Designing a nanobody against an Actinomycetota redoxin domain protein

The surface this nanobody covers is a patch of helices, loops and a little strand, where acidic side chains lie among aromatic rings. It belongs to a redoxin domain-containing protein from unclassified Actinomycetota.

Target sequence: MGSTFGVGRQAPTFTLPATDGGTVSLSDYRGDWLPVLVFFVADDPRTLARLTAFSAAAEALWGLRGQLVGVAVAEPEDLRRVEESSGGLSFPLLSDADGRVSRSYSAFGGPGSEATPLAVVVDRSGKIVWSGRDDQATPMAVIAAFRDVVR

Starting nanobody: QVQLVESGGGLVQAGDSLRLSCAASGRTSSIVGVAWFRQAPGKEREFVAAIMWNSGKTYYADSVRGRFTISKDNAKNTVNLRMNSLKSEDTAIYYCAARTRYGLEGYDSEGGYTYWGQGTQVTVSS

Folding the sequences together gives this model.
Amino acid sequence: MGSTFGVGRQAPTFTLPATDGGTVSLSDYRGDWLPVLVFFVADDPRTLARLTAFSAAAEALWGLRGQLVGVAVAEPEDLRRVEESSGGLSFPLLSDADGRVSRSYSAFGGPGSEATPLAVVVDRSGKIVWSGRDDQATPMAVIAAFRDVVR
Amino acid sequence: QVQLVESGGGLVQAGDSLRLSCAASGRTSSIVGVAWFRQAPGKEREFVAAIMWNSGKTYYADSVRGRFTISKDNAKNTVNLRMNSLKSEDTAIYYCAARTRYGLEGYDSEGGYTYWGQGTQVTVSS
Repeated sequence: MGSTFGVGRQAPTFTLPATDGGTVSLSDYRGDWLPVLVFFVADDPRTLARLTAFSAAAEALWGLRGQLVGVAVAEPEDLRRVEESSGGLSFPLLSDADGRVSRSYSAFGGPGSEATPLAVVVDRSGKIVWSGRDDQATPMAVIAAFRDVVR
Repeated sequence: QVQLVESGGGLVQAGDSLRLSCAASGRTSSIVGVAWFRQAPGKEREFVAAIMWNSGKTYYADSVRGRFTISKDNAKNTVNLRMNSLKSEDTAIYYCAARTRYGLEGYDSEGGYTYWGQGTQVTVSS
């Protein structure tokens, strides 16, 4: 069973290194912003296209008070390479090097499976109000869900 | 790297108008937003106005709303601040700043902006 992850539950907390040398905590969003957590696999061949699509949607989410944050099991150096390969991203990437945060969100697939795309929307109180995997972990699905949740 | 250069500052009378420009160079394709901040003598630097590069959406501090207009010229990579009905309280060094991310900081927070110009002085006399 493991973590208490799920819609309606409190989001697992974290403090993770960002690629710019600082740190980001889930609690940094309290108040006016709703974090949109995008879990990804740094060396997956689909990652650049996926992150670029989210980067293109970032302003629309930001206008609705949503803040995109990418999280991956990778060292900061590996994530900087992802940023460079994308030509730059409009949202931060966080290093979950030991995988503890990703596991608490059940962002990995089961034993022997590939990592599964996951997006999570967290409200002002730290509660998970939406999550989507696979074909629901897209910018379009997140924006649609975000508008339903925050209205 | 992005470089920003402000121009158009000067000495004007209360009630006058003035137009500031911010010219961007370097990796300008990475810019997602530009803002003007200002710092009056003895005060902290404060937000004035912002424009988002992709949408063109604009934001204003309450103290300038209705008097100032921010706009962009994509062909010249410039952002302009038209300042009407100037008051002595508008006296400040005006800074242009650019952001490349929509991260944790709102449009009105200095921390959201990575690249900064050197500033241009605006002095409004009565």

The target's helices supply D28, Y29, A58, E59, W62 and E83, a strand supplies Q67, and loops supply W33 and the stretch from G87 to P92. The nanobody meets them mainly with its CDR2 and CDR3 loops. All structures here, and all verdicts on whether binding gains, loses or holds, are computed rather than measured. Each design is made from the best design so far and compared with it.

Problem: What does N54V/G103R/E105I, spanning CDR2 and CDR3, do to the starting nanobody?

Solution: Predicted affinity falls. Binder G103 originally hydrogen-bonds through its backbone to target Q67, while N54 and E105 only graze the target. The variant has no reliable pose, so crowding by the large arginine is only a possibility.

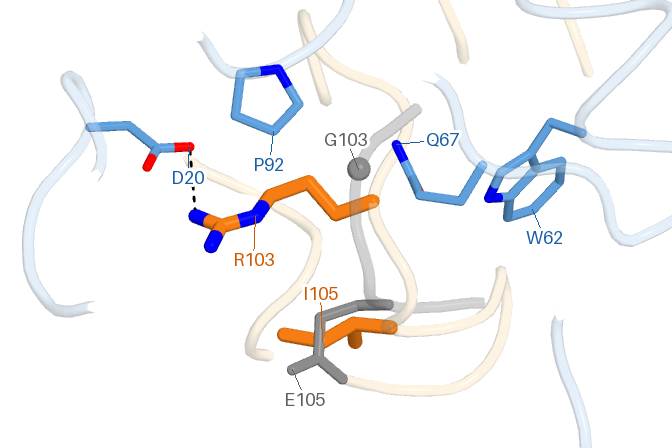
G103R/E105I near target D20, W62, Q67 and P92, with old side chains gray, new ones orange and target residues blue. Here and below, any dashes link polar atoms that lie close in one sampled model; the description keeps to bonds found in a majority of the models.

Problem: How does S55K/R99H/R101L fare?

Solution: It scores below the start. Binder S55 normally hydrogen-bonds to target E59, R99 lies against target W62, and R101 forms a salt bridge with target E83. Leucine cannot keep that charge pair, but the new contacts are uncertain and any of the three changes could be responsible.

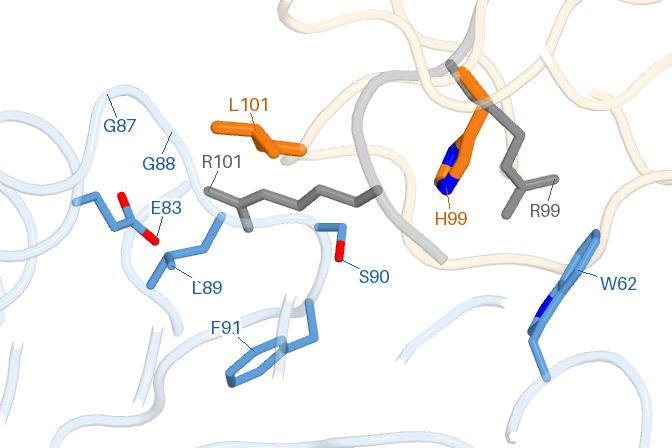
R101L/R99H laid onto the earlier pose, beside target W62, E83, S90 and F91.

Problem: What follows from G103A/L104Q, at neighbouring CDR3 positions?

Solution: The modelled interaction gets weaker. In the start, both binder backbones bond to target Q67, and L104 rests against target Y29. Polar glutamine may suit that ring less well than leucine, though no dependable structure confirms it.

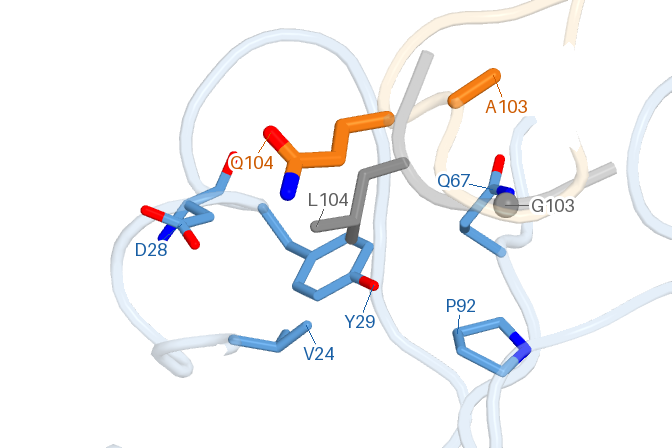
L104Q/G103A with target D28, Y29 and Q67.

Problem: Does R99P/L104I help or hurt?

Solution: It is predicted to destabilize the complex, and its pose is unresolved. Proline restricts the binder's backbone and removes the long side chain that meets target W62. Isoleucine branches earlier than leucine and may fit target Y29 differently. Either could account for the loss.

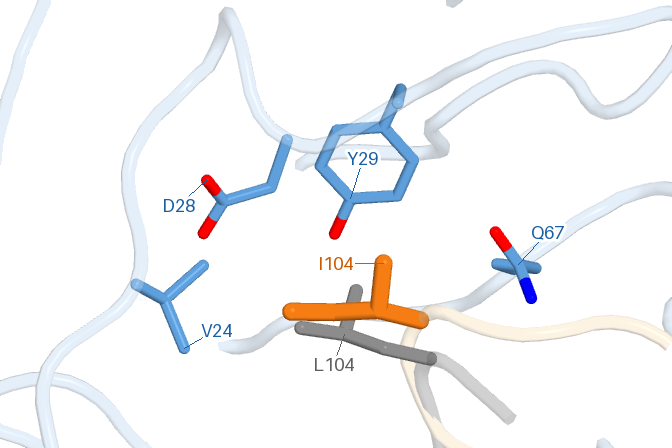
L104I beside target V24, D28, Y29 and Q67.

Problem: Where does S55D/R101Y stand against the start?

Solution: It scores below it. Aspartate brings a negative charge to where binder S55 bonds with acidic target E59, and tyrosine removes the positive charge paired with target E83. Poorer charge matching is a reasonable inference, although the variant cannot be placed reliably.

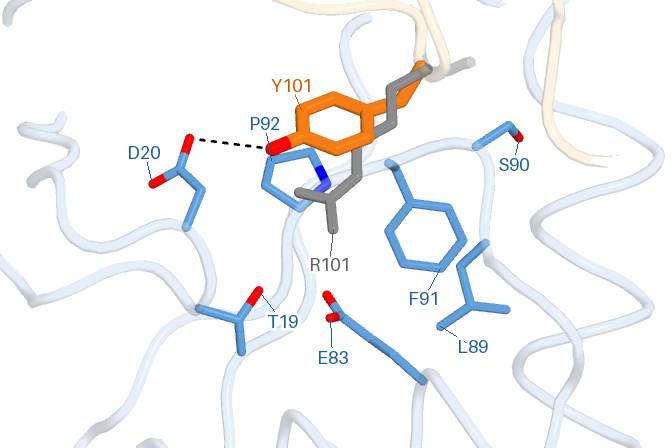
R101Y near target E83, S90, F91 and P92.

Problem: What happens with two new arginines in CDR3, Y102R/L104R?

Solution: Predicted affinity falls sharply, and no clear pose emerges. Binder Y102 ordinarily nestles among target A58, E59, W62 and S90, with backbone hydrogen bonds to W62, Q67 and S90. Arginine may fill that space poorly, but the leucine against target Y29 is replaced too, so the effects cannot be separated.

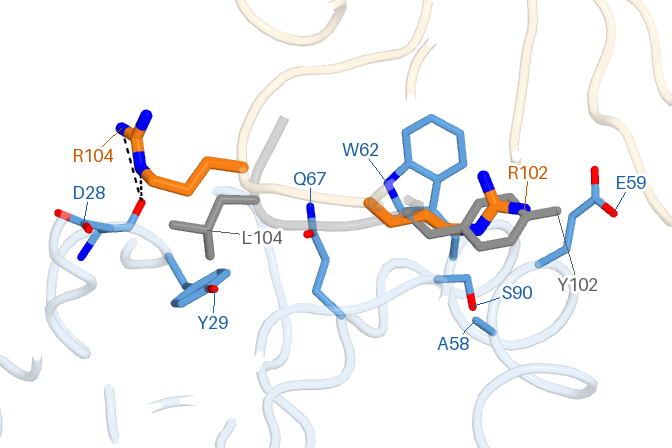
Y102R/L104R among target D28, Y29, E59, W62 and S90.

Problem: What is the effect of Y59I/Y102K/E105L?

Solution: The modelled interaction gets much weaker. Beforehand, binder Y59 makes no consistent contact and E105 only brushes the target. That makes the trade of the well-packed Y102 ring for a flexible, charged lysine the likeliest cause, though the new arrangement is unknown.

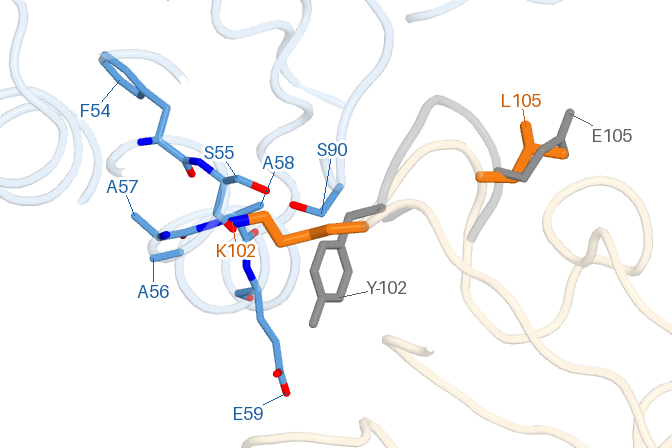
Y102K/E105L laid onto the earlier pose, near target A58, E59 and S90.

Problem: How does R101Y/Y102H, with a ring at both positions, compare?

Solution: It scores below the start and has no trustworthy pose. Tyrosine cannot form the salt bridge to target E83, and histidine, smaller and more polar than binder Y102, may cover target A58 and W62 less fully.

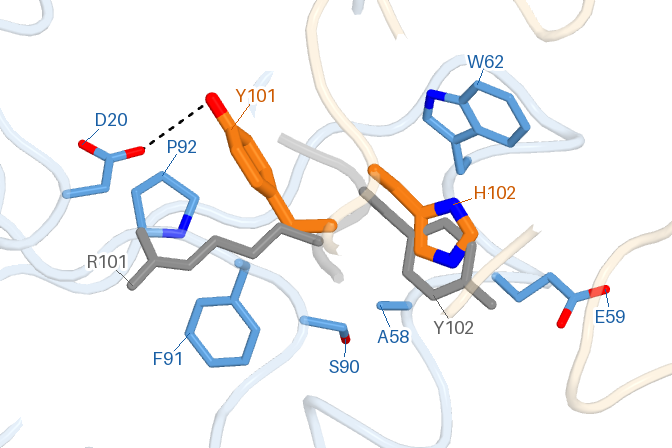
Y102H/R101Y with target A58, E59, W62, S90 and F91.

Problem: What do two serines, R99S/G103S, do in CDR3?

Solution: Predicted affinity drops, so the start remains the best design so far. Serine is probably too short to replace binder R99 against target W62, and at 103 it could alter the backbone that bonds to target Q67. The structure is too uncertain to decide.

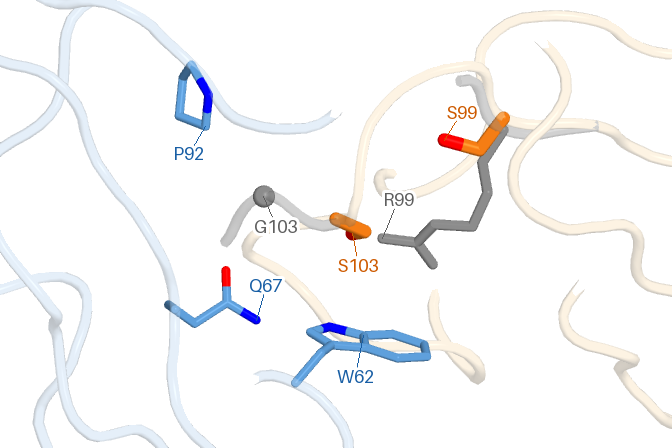
G103S/R99S laid onto the earlier pose, with target W62, Q67 and P92.

Problem: What comes of changing all three CDRs with V32I/Y59H/R101F?

Solution: Predicted affinity is about level, and the changes are not kept. Binder F101 gives up the salt bridge to target E83 but adds P92 to its packing against S90 and F91. Binder I32 sits more firmly against target S90, H59 stays out of steady contact, and Y102 loses its backbone bonds to target W62 and Q67. New packing may offset the lost polar contacts.

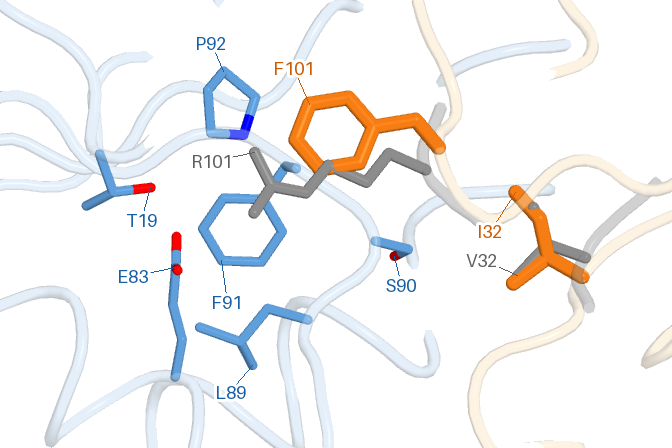
R101F/V32I beside target E83, S90, F91 and P92.

Problem: How does the complex respond to N54S/T100I/L104R?

Solution: The modelled interaction gets stronger, and this becomes the best design so far. Binder R104 keeps leucine's contact with target Y29, adds packing against D28, W33 and Q67, and forms a salt bridge with D28. Its backbone bond moves from target Q67 to W33, while binder Y102 loses its backbone bond to target W62. Binder S54 and I100 remain marginal, like their predecessors. Arginine, able to lie along rings while reaching an acid, is the likely contributor, though it is not tested alone. Its presence here also points to Y102R as the trouble in Y102R/L104R.

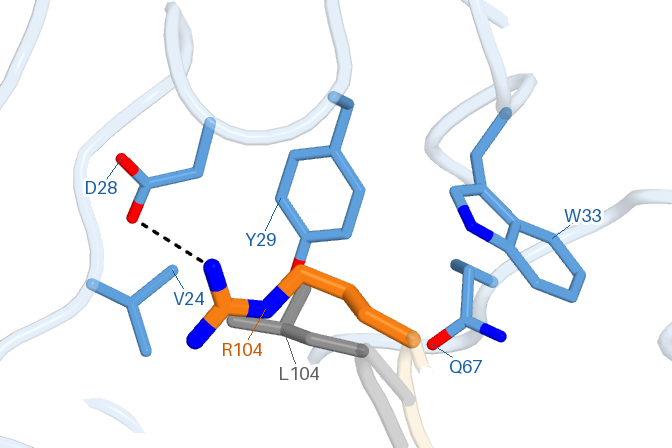
L104R with target D28, Y29, W33 and Q67.

Problem: What does M52I/R104P/E105S do to this new design?

Solution: It is predicted to destabilize the complex greatly, leaving no credible pose. Proline cannot reproduce the salt bridge from binder R104 to target D28 and may bend the loop. The shorter isoleucine may also miss target E59 and W62, which binder M52 lies against.

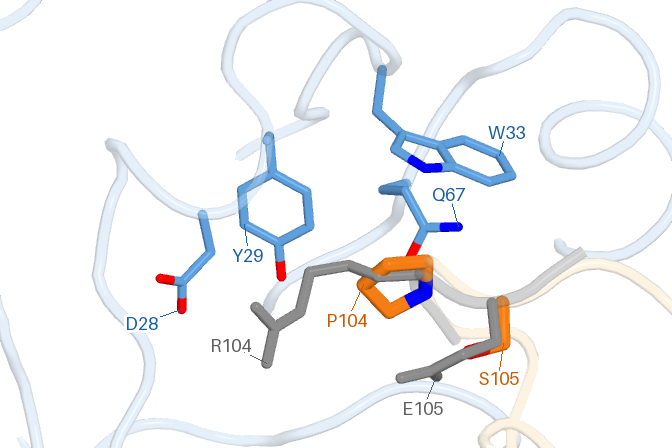
R104P/E105S near target D28, Y29, W33 and Q67.

Problem: What if two glycines gain side chains, in G33A/G103T?

Solution: Predicted affinity rises, and both changes carry forward. Binder position 33, in CDR1, has no steady contact before or after. T103 keeps glycine's backbone bond to target W62 but loses the one to Q67. Binder S55 also loses its backbone bond to target E59, and R104 its packing against target Q67. These contacts do not explain the gain; reduced loop flexibility is one guess, although earlier designs replacing G103, alongside other changes, lose ground.

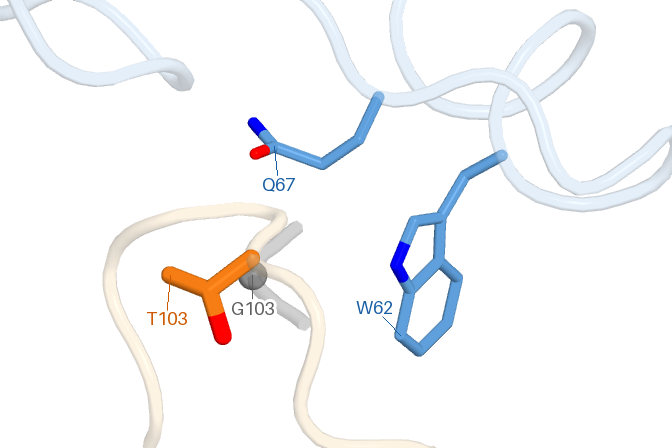
G103T beside target W62 and Q67.

Problem: How do the conservative CDR3 swaps R99K/I100L fare?

Solution: The pair scores below the best design so far. Binder K99 meets target W62 as arginine does, and L100 skims target L89 and S90 as isoleucine does, so the contacts offer no explanation. Arginine's flat guanidinium group may suit tryptophan better than lysine's amine.

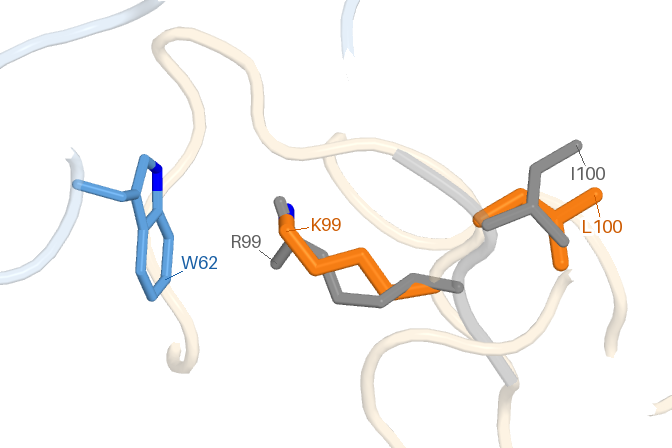
I100L/R99K with target W62.

Problem: What is the result of Y102F/E105N, also in CDR3?

Solution: It is predicted to stabilize the complex, and both changes are kept. Binder F102 loses tyrosine's hydrogen bond to target E59 but retains the packing against A58, E59, W62 and S90 and the backbone bonds to Q67 and S90. The hydroxyl thus appears dispensable. Binder N105, like glutamate, only brushes target W33 and W62. Removing a negative charge near an acidic surface may help, but neither change can claim the gain alone.

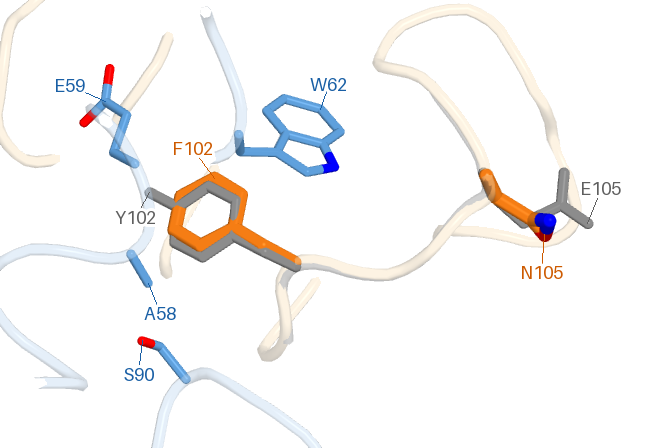
Y102F/E105N among target A58, E59, W62 and S90.

Problem: Which way does S54D/S55T, in CDR2, move the prediction?

Solution: The modelled interaction weakens. Binder T55 preserves serine's hydrogen bond to target E59 and adds packing, while D54 stays at the fringe of that same glutamate. Repulsion between the acids may outweigh the extra contact, which would also fit the earlier design carrying S55D.

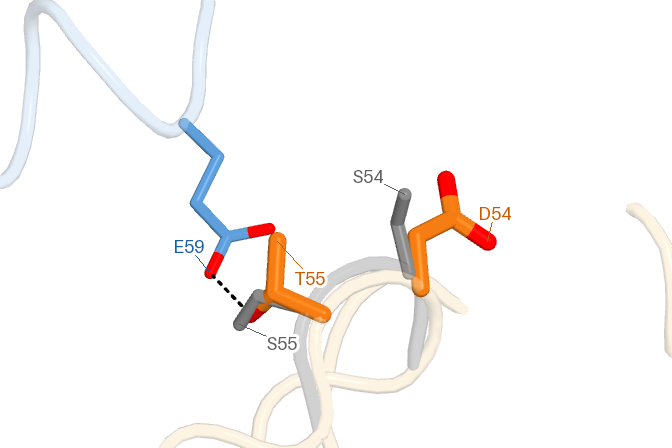
S55T/S54D beside target E59.

Problem: What happens to CDR3 with F102G/G106S?

Solution: Predicted affinity falls steeply, and the pose becomes uncertain. Binder G106 has only glancing contact with target W33 and W62, whereas F102 fills the space among target A58, E59, W62 and S90. Glycine probably leaves that space empty and loosens the loop.

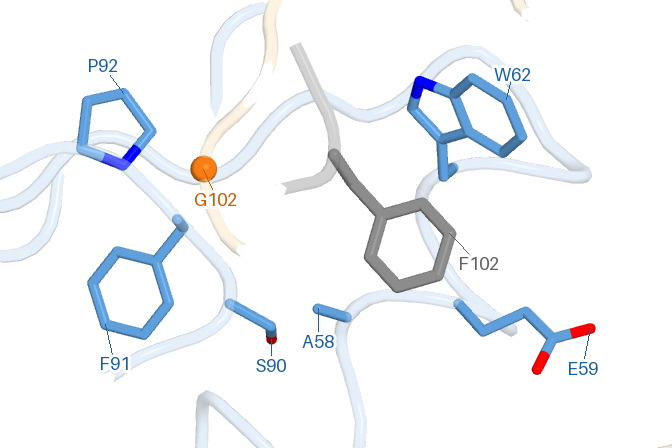
F102G laid onto the earlier pose, with target A58, E59, W62 and S90.

Problem: How does R27L/F102M, in CDR1 and CDR3, compare?

Solution: It scores far below the best design so far. Binder R27 hydrogen-bonds to the backbone of target G87, whereas L27 makes no lasting contact. Binder M102 keeps both backbone bonds and the packing against target A58, E59 and W62, but no longer packs against S90. The missing ring, the missing arginine or both may be responsible.

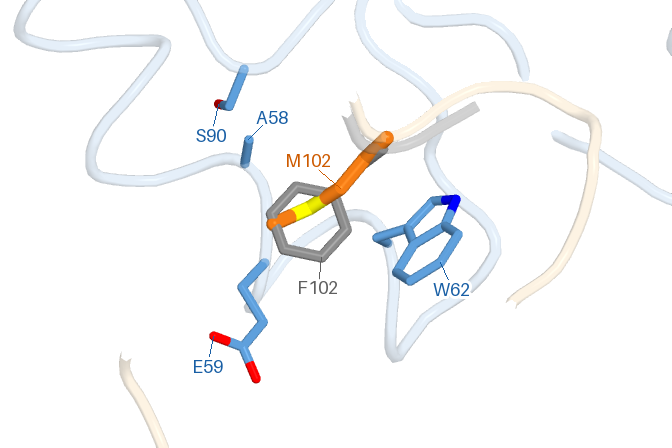
F102M near target A58, E59, W62 and S90.

The best design overall carries G33A/N54S/T100I/Y102F/G103T/L104R/E105N. It scores far above the start, and its interface is predicted with confidence.

Final sequence: QVQLVESGGGLVQAGDSLRLSCAASGRTSSIVAVAWFRQAPGKEREFVAAIMWSSGKTYYADSVRGRFTISKDNAKNTVNLRMNSLKSEDTAIYYCAARIRFTRNGYDSEGGYTYWGQGTQVTVSS

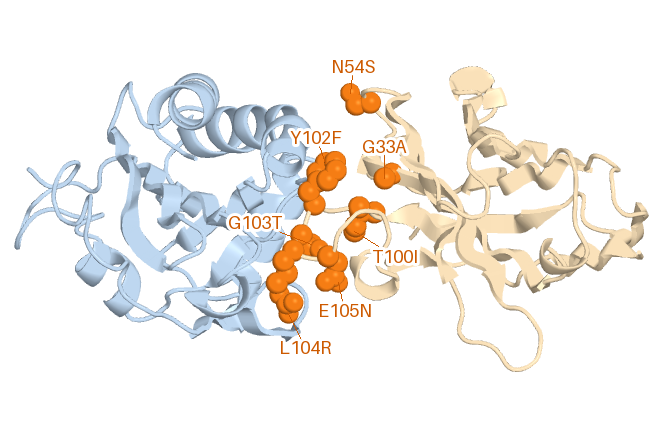
The whole final complex, with the target pale blue, the binder pale orange and side chains that differ from the start as orange spheres.

The predictions favor an interface carried by CDR3. At binder position 102 they favor a six-membered aromatic ring among target A58, E59, W62 and S90, with no need for a hydroxyl. At 104 they favor arginine, pairing with target D28 and lying against Y29 and W33. Binder R101 pairs with target E83, although phenylalanine is tolerated there in one combination, and T103 holds a backbone bond to target W62. Around this core, binder M52, R99 and Y107 cover target W62, the small, neutral S55 bonds to target E59, and R27 reaches the backbone of target G87.

The predictions argue against acids at binder positions 54 and 55, proline at 99 or 104, replacement of R99 generally, and above all a charged, flexible or absent side chain at 102. Because every design combines changes, these preferences are inferences from the pattern across designs.